The target, a Spiroplasmavirus-related protein or possibly one domain of it, had this sequence: MKKQTKLYKQRLEYLVNVIHQCLPAKISLFMLRKAIKLYLNHNIIDISVMEEQHFKLLVEQVKNCMLNIESESEK

The starting antibody Fv had these variable domains: VH: EVQLVESGGGLVQPGGSLRLSCAASGFTISNYAIHWVRQAPGKGLEWVASINTYFGSTSYADSVKGRFTISADTSKNTAYLQMNSLRAEDTAVYYCARDISNTPGRISNYFAYWGQGTLVTVSS VL: DIQMTQSPSSLSASVGDRVTITCRASQSIDNFLAWYQQKPGKAPKLLIYSAIRLQSGVPSRFSGSRSGTDFTLTISSLQPEDFATYYCQQTKILPLTFGQGTKVEIK

Folding the sequences together gives this model.
């Protein structure tokens, strides 16, 4: 397995786990992983080669996006 | 005032190369995605390439992968499309466009601002 | 890849007519659809984003709607400046794809 493929998998699972902790427990990890992959595709984000500082910023952006959606729904 | 100005088009032989520039003014290029869209004479619109300028990641249409490279130079507030191994079917007017999203790293893929276009002709 | 099938390819209409242009996505794109207007020799202009939202500066006679994977651009009363080619674009999944265009001509 190439270094980029290993890094991709590690970063994808990190994103999935961090966001899963912020969402209702009934959301499956499978569906969340699919949604995150679509988000990365849509926004043209390649986590396999991204510098660590940018990856940390991405994690915060995705967390904030999910929290904002939840907040607006509860209103 | 938001403006995009393309340059670098012209006549080139098959197998040749050109570099297109997309000079931006009225906004900071690193805050917005930049897209290239082309239109062959008398034909419709075709997406070519996009860059997430904040993260530096790129995406290309299959028809140009391996031949074209999109990039951005924030110090010059300019995006580029390097076109190599040009073919007759690459003949088109090339537009650059700014994404509507003003959130760094986020892309909506709606093209609110367009340049005037630059013509690339690939002919023997 | 998502194909966008636009119809009709062209139409002739008179000033004042109600004009409807449709666009069908080959799979679900939710509301991730744009409509553009293009006049000869000019760059496209964004009319509608998110399927139904009117871009700033676009006249209210333009509207968009969605039913499943079918999208519609409507011009309620055609004006002389509306004779142009119209394109839809799906914006959900790369590669981004456009419909083939609909040319609206004066009758």
């Amino acid at each position: 397995m190439k270094k980029q493929t290993k890094l991709y998998k590690q970063r994808l699972e990190y994103l999935v786990n961090v966001i899963h902790q912020c969402l209702p427990a009934k959301i499956s990890l499978f569906m969340l992983r699919k949604a995150i992959k679509l988000y990365l595709n849509h926004n043209i984000i390649d986590i396999s080669v991204m510098e660590e500082q940018h990856f940390k910023l991405l994690v915060e952006q995705v967390k904030n996006c999910m929290l904002n959606i939840e907040s607006e729904s509860e209103k | 005032e938001v403006q995009l100005v393309e340059s670098g088009g012209g006549l080139v032989q098959p197998g040749g190369s050109l570099r297109l520039s997309c000079a931006a003014s009225g906004f900071t290029i690193s805050n917005y995605a930049i897209h290239w869209v082309r239109q062959a004479p008398g034909k419709g619109l075709e997406w070519v390439a996009s860059i997430n300028t904040y993260f530096g990641s790129t995406s290309y249409a299959d028809s140009v992968k391996g031949r074209f490279t999109i990039s951005a130079d924030t110090s010059k507030n300019t995006a580029y499309l390097q076109m190599n191994s040009l073919r007759a079917e690459d003949t088109a007017v090339y537009y650059c466009a700014r994404d509507i999203s003003n959130t760094p790293g986020r892309i909506s893929n709606y093209f609110a601002y367009w340049g005037q276009g630059t013509l690339v002709t690939v002919s023997s | 890849d998502i194909q966008m099938t636009q119809s009709p390819s062209s139409l002739s209409a008179s000033v004042g007519d109600r004009v409807t242009i449709t666009c069908r996505a080959s799979q679900s794109i939710d509301n991730f659809l744009a409509w553009y207007q293009q006049k000869p020799g000019k760059a496209p202009k964004l009319l509608i984003y998110s399927a139904i939202r009117l871009q700033s500066g676009v006249p209210s006679r333009f509207s968009g709607s969605r039913s499943g994977t079918d999208f519609t651009l409507t011009i309620s009363s055609l004006q002389p400046e509306d004779f142009a080619t119209y394109y839809c674009q799906q914006t959900k999944i790369l590669p981004l794809t456009f419909g083939q265009g609909t040319k609206v001509e004066i009758k």

The site comprised helical residues Y39, N41, H42, N43, H54, L57, L58 and Q61, with loop residues I44, I45, D46 and M50. Target residues carry no prefix here, while H: and L: mark the antibody's heavy and light chains, each numbered sequentially. At the start, CDR-H2 lay against I44 to D46 and the nearby helical face, CDR-H3 reached Y39, H42 to I44 and Q61, and the light chain gathered around N41 and H42. All the structures and binding effects that follow were computed, and none was measured.

The first candidate was L:L94R, in CDR-L3, where the leucine packed against N41 and I44 and hydrogen-bonded to N41 through its backbone. It ranked about level with the start and was not kept. Arginine preserved the backbone bond and the I44 contact, and added bonds to the main chain of N41 and H42. Across the interface, H:S57 exchanged its bond to the D46 backbone for one to I44, and CDR-H2 lost some packing, so gains and losses may have cancelled.

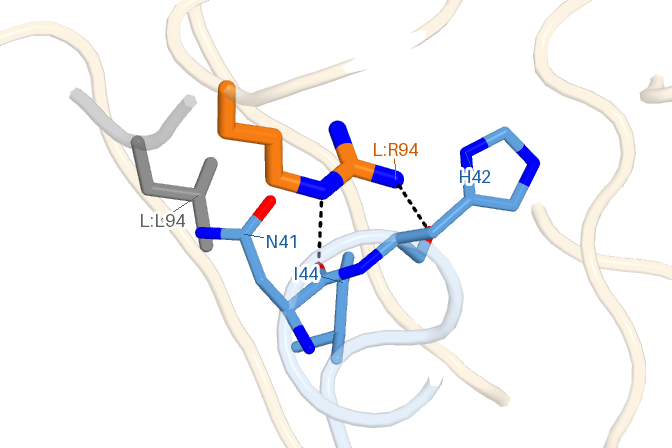
L:L94R near target N41, H42 and I44, with the old side chain in gray, the new one in orange and target residues in blue. Dashes in these pictures mark polar contacts in a single prediction; the text counts only contacts that most of the models share.

H:R106Y replaced a CDR-H3 arginine that rested against Y39. This candidate ranked far worse. It could not be placed on the target with confidence, leaving no contacts to interpret, though a rigid ring may be a poor substitute for a long, flexible, charged chain.

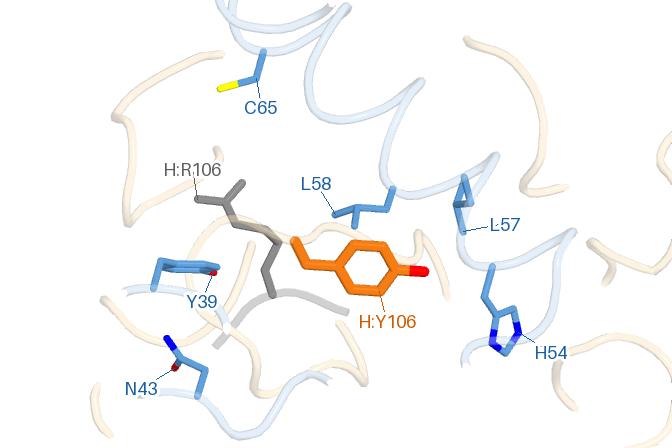
H:R106Y with target Y39, N43, H54, L57, L58 and C65.

Further along CDR-H3, H:A112E changed an alanine that made no consistent contact with the target. Predicted affinity increased, and this became the best design so far. The glutamate made no consistent contact either, so the contacts do not explain the gain. An indirect effect on loop conformation or overall charge is possible.

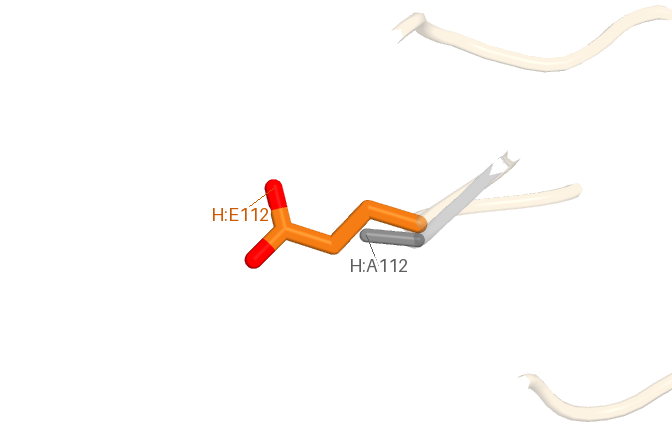
H:A112E, with no target residue near enough to be drawn.

In the design now carrying H:A112E, H:R106 hydrogen-bonded to Y39 and packed against both Y39 and Q61. With H:R106L, the candidate ranked much lower. No reliable binding arrangement emerged. Leucine keeps some of arginine's aliphatic character, but it probably lacked the reach and the polar tip used here.

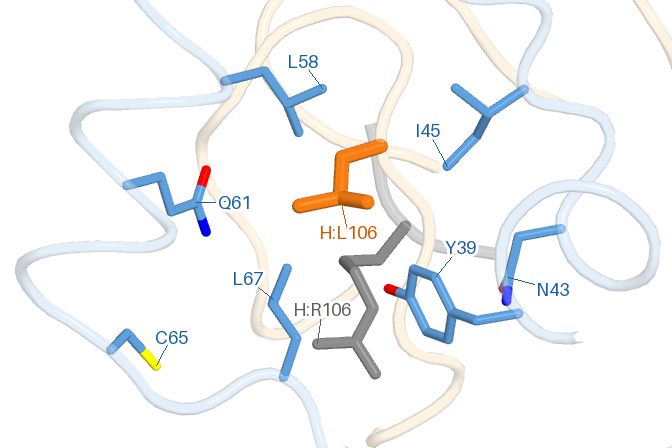
H:R106L with target Y39, N43, I45, L58, Q61, C65 and L67.

H:G105L added a side chain to the neighbouring glycine, which only grazed N43, I45 and Q61. The modelled interface deteriorated. Leucine packed against Q61 and its backbone bonded to Y39, but the backbone bond from H:P104 to Q61 disappeared, as did the contact between H:S59 and I44. Glycine may allow a loop shape that a bulkier residue disturbs.

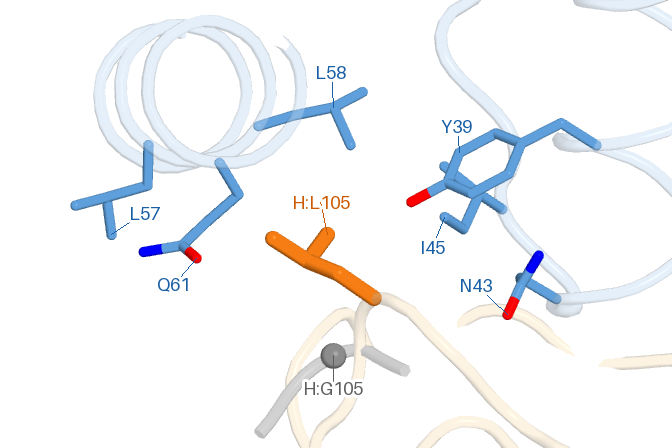
H:G105L with target Y39, N43, I45, L57, L58 and Q61.

In CDR-H2, H:F55T exchanged a phenylalanine lying against I45, M50, H54 and L58 for a small polar residue. Predicted affinity fell sharply, and the position of the antibody on the target became uncertain. Threonine was presumably too small to cover this largely hydrophobic patch.

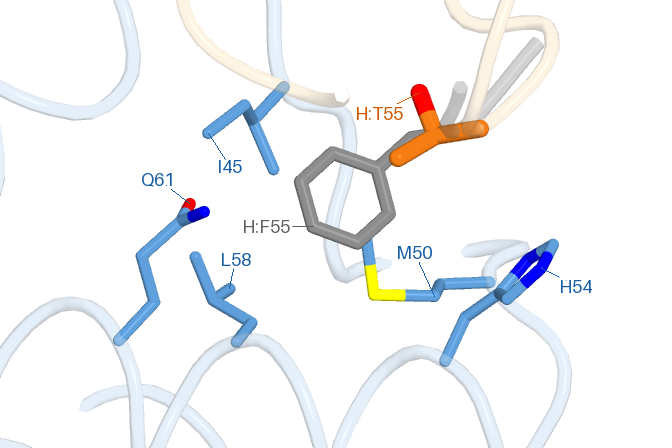
H:F55T laid onto the earlier design's pose, with target I45, M50, H54, L58 and Q61.

H:R106N put a short amide in place of the arginine that engaged Y39 and Q61. It ranked far below the best design so far and gave no dependable pose. Asparagine can donate hydrogen bonds, so polarity alone seemed insufficient without arginine's length or charge.

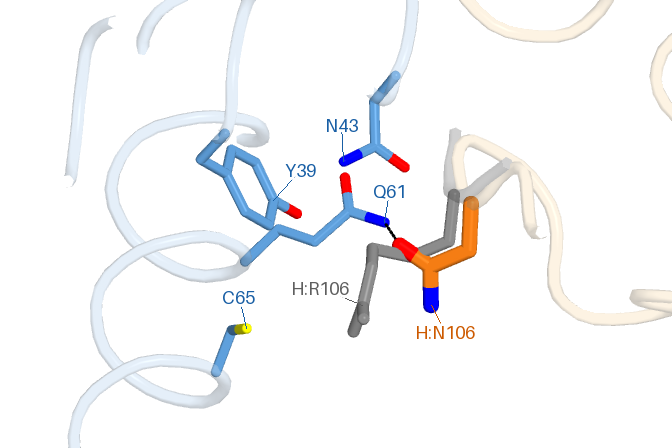
H:R106N with target Y39, N43, Q61 and C65.

The next substitution, L:K92A, shortened a CDR-L3 lysine whose backbone hydrogen-bonded to H42. The modelled interface deteriorated badly. Alanine only brushed H42, and the loss spread: H:N109 and L:T91 gave up their bonds to that histidine, and L:F32 no longer packed against it. Although the lysine's bond came from its main chain, its side chain may have helped hold the surrounding loops in position.

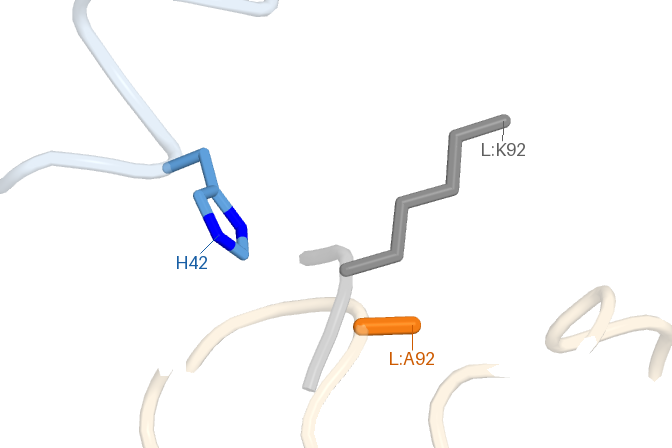
L:K92A beside target H42.

H:R106Y was then tried in the H:A112E background, where the arginine bonded to Y39 and also touched Q61. Once more it ranked far worse, without a credible placement on the target. The glutamate at H:112 evidently did not make tyrosine any more acceptable.

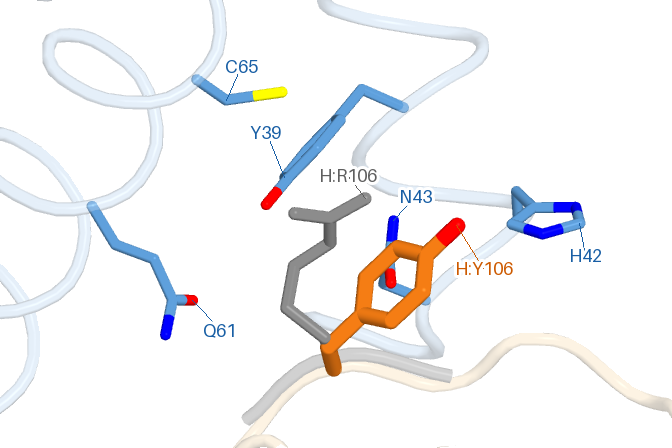
H:R106Y laid onto the earlier design's pose, with target Y39, H42, N43, Q61 and C65.

H:I107F enlarged a CDR-H3 isoleucine that packed against N43 and I44 while its backbone bonded to H42 and N43. This candidate ranked lower. Phenylalanine retained the backbone bonds and the N43 contact but lost I44, as did H:S57, H:S59 and L:L94. New contacts from H:S50 to I44 and from L:L94 to H42 did not make up the difference. The ring probably disturbed the close fit around I44.

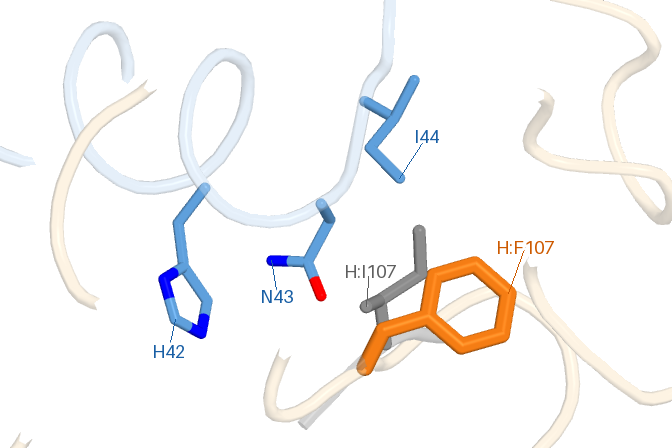
H:I107F with target H42, N43 and I44.

Back in CDR-H2, H:Y54S removed an aromatic ring that leaned on target L57. Predicted affinity decreased. Serine made only glancing contact with target H54, while H:N52 lost its packing on I44, and H:S57 left I45 and moved its hydrogen bond from D46 to I44. A similar rearrangement had accompanied L:L94R at no net cost, so the missing cover over L57 may have been the more important change.

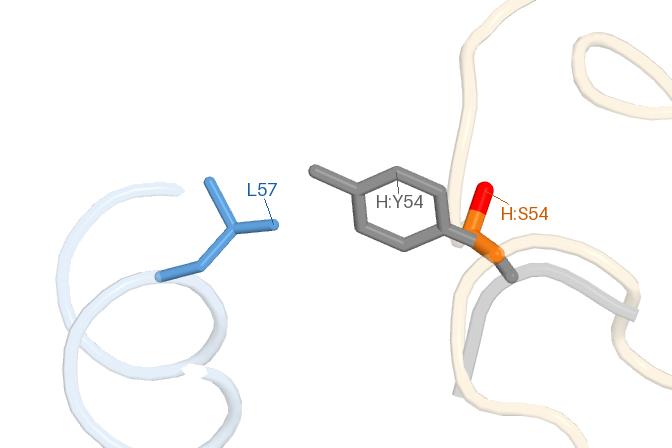
H:Y54S beside target L57.

H:F55L kept a hydrophobic residue at the position facing I45, M50, H54 and L58. The candidate ranked much worse, and the prediction did not settle on a trustworthy complex. Together with the threonine result, this suggested that the patch needed the size and flat face of the ring as well as a nonpolar side chain.

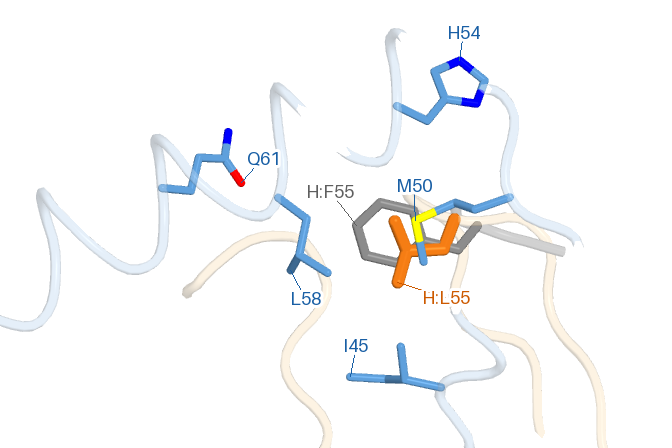
H:F55L with target I45, M50, H54, L58 and Q61.

With H:R106F, a nonpolar ring replaced the arginine contacting Y39 and Q61. Predicted affinity dropped steeply, and again no convincing pose was found. Aromatic, aliphatic and short polar replacements had all fared alike, consistent with a need for arginine's combination of reach, charge and hydrogen bonding, though they could not show which mattered most.

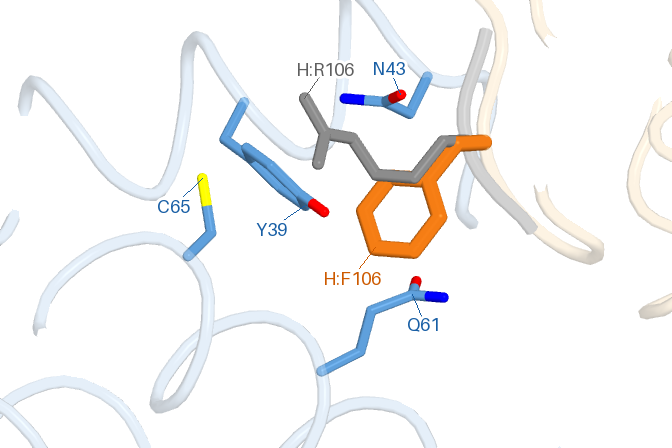
H:R106F laid onto the earlier design's pose, with target Y39, N43, Q61 and C65.

H:S57L altered the CDR-H2 serine that sat against I44 and I45 and hydrogen-bonded to the D46 backbone. It ranked far lower, with the binding mode left unresolved. Leucine has no hydroxyl to offer the main chain, and its bulk probably crowded a place where the antibody and the target loop came very close.

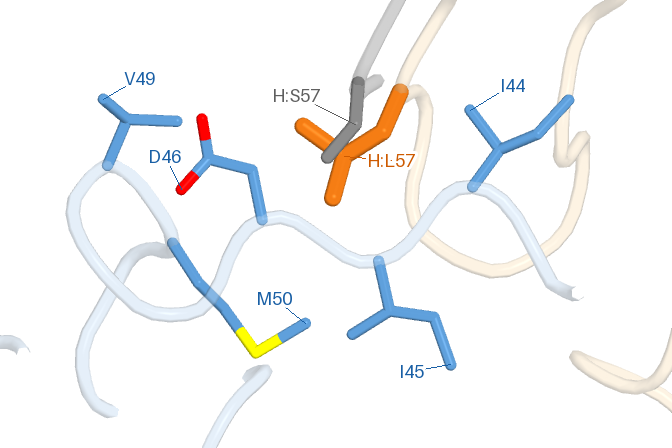
H:S57L with target I44, I45, D46, V49 and M50.

In CDR-H3, H:N109H replaced an asparagine that hydrogen-bonded to the backbone of H42. The modelled interface improved, and this became the best design so far, with H:A112E retained. Histidine kept the bond and added packing against H42 and I44, while H:S57 gained contact with D46. The light chain gave some ground, losing the L:F32 and L:T91 interactions with H42 and the L:L94 bond to N41. The imidazole likely helped by filling more space while still serving as a polar partner.

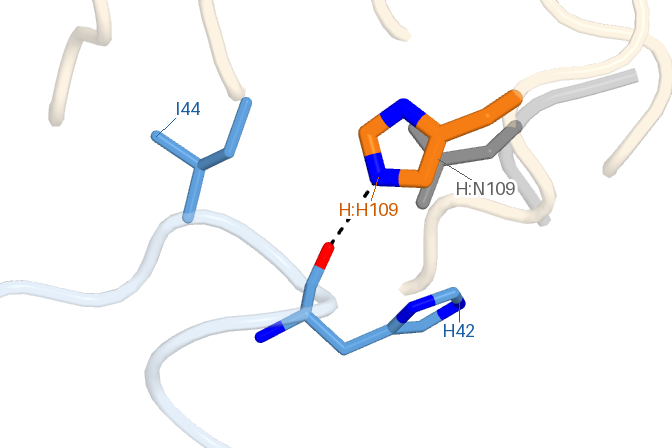
H:N109H with target H42 and I44.

H:F55L was tested on this new background, in which the phenylalanine covered I45, M50, L57 and L58. The candidate ranked far worse. Leucine still touched I45 and M50 but no longer reached L57 or L58, and the antibody shifted on the target. H:S57 lost its bond and packing with D46, and H:R106 its packing against Y39. The full ring appeared necessary to span the loop and the helix and keep the other contacts in register.

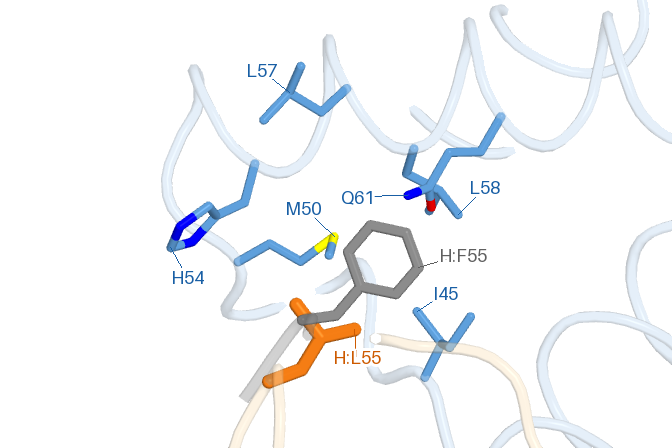
H:F55L with target I45, M50, H54, L57, L58 and Q61.

H:I107L swapped isomers at the position that packed against N43 and I44 and made backbone bonds to H42 and N43. Predicted affinity decreased greatly. Leucine preserved all of those interactions, but the pose moved and H:S57 lost its packing against D46. These contacts hardly explain so large a drop. Since phenylalanine also did worse, isoleucine's beta-branched shape may have mattered for positioning the loop.

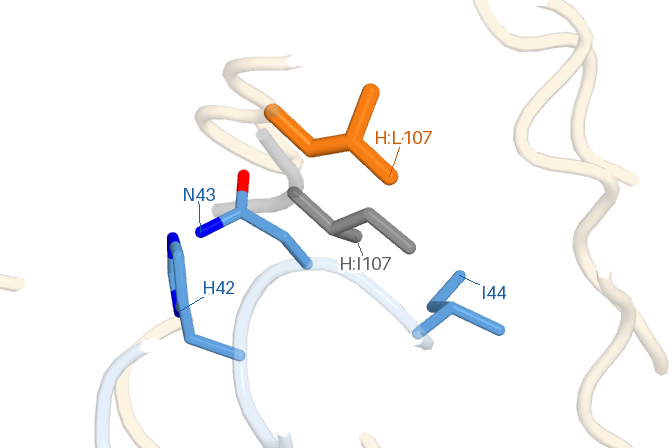
H:I107L with target H42, N43 and I44.

The best design overall was H:N109H/H:A112E, which ranked far better than the start, although its interface was predicted with only moderate confidence. Its sequence was: VH: EVQLVESGGGLVQPGGSLRLSCAASGFTISNYAIHWVRQAPGKGLEWVASINTYFGSTSYADSVKGRFTISADTSKNTAYLQMNSLRAEDTAVYYCARDISNTPGRISHYFEYWGQGTLVTVSS VL: DIQMTQSPSSLSASVGDRVTITCRASQSIDNFLAWYQQKPGKAPKLLIYSAIRLQSGVPSRFSGSRSGTDFTLTISSLQPEDFATYYCQQTKILPLTFGQGTKVEIK

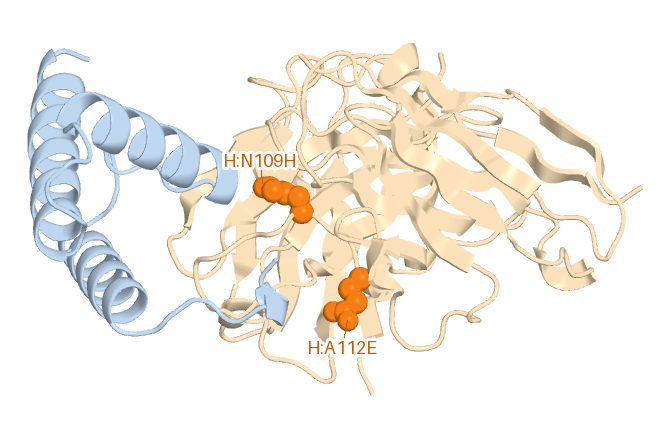
The whole final complex, with the target in pale blue, the antibody in pale orange and the side chains that differ from the start as orange spheres.

For this target, the predictions favor a binder that fits closely around H42 to D46 and holds the helical surface on either side. They favor phenylalanine at H:55 to span I45, M50, L57 and L58, with tyrosine beside it at H:54, and arginine at H:106 to pack against and hydrogen-bond to Y39. The exposed main chain of the target suits compact polar partners: asparagine at H:52 for N43 and I44, serine at H:57 for D46, and histidine at H:109, which both bonds to H42 and packs against I44. Isoleucine at H:107 sits at the centre of this arrangement, and lysine at L:92 appears to support the contacts around H42. Glutamate at H:112 is favored for reasons the contacts do not reveal, while L:94 accepts either leucine or arginine.

The predictions argue against smaller side chains at H:54, H:55 or L:92, added bulk at H:57 or H:105, and aromatic, aliphatic or short polar replacements for H:R106. Even conservative hydrophobic exchanges at H:55 and H:107 were costly in the models. The favored way to gain contact is a modest enlargement that keeps an existing hydrogen bond, as histidine did at H:109.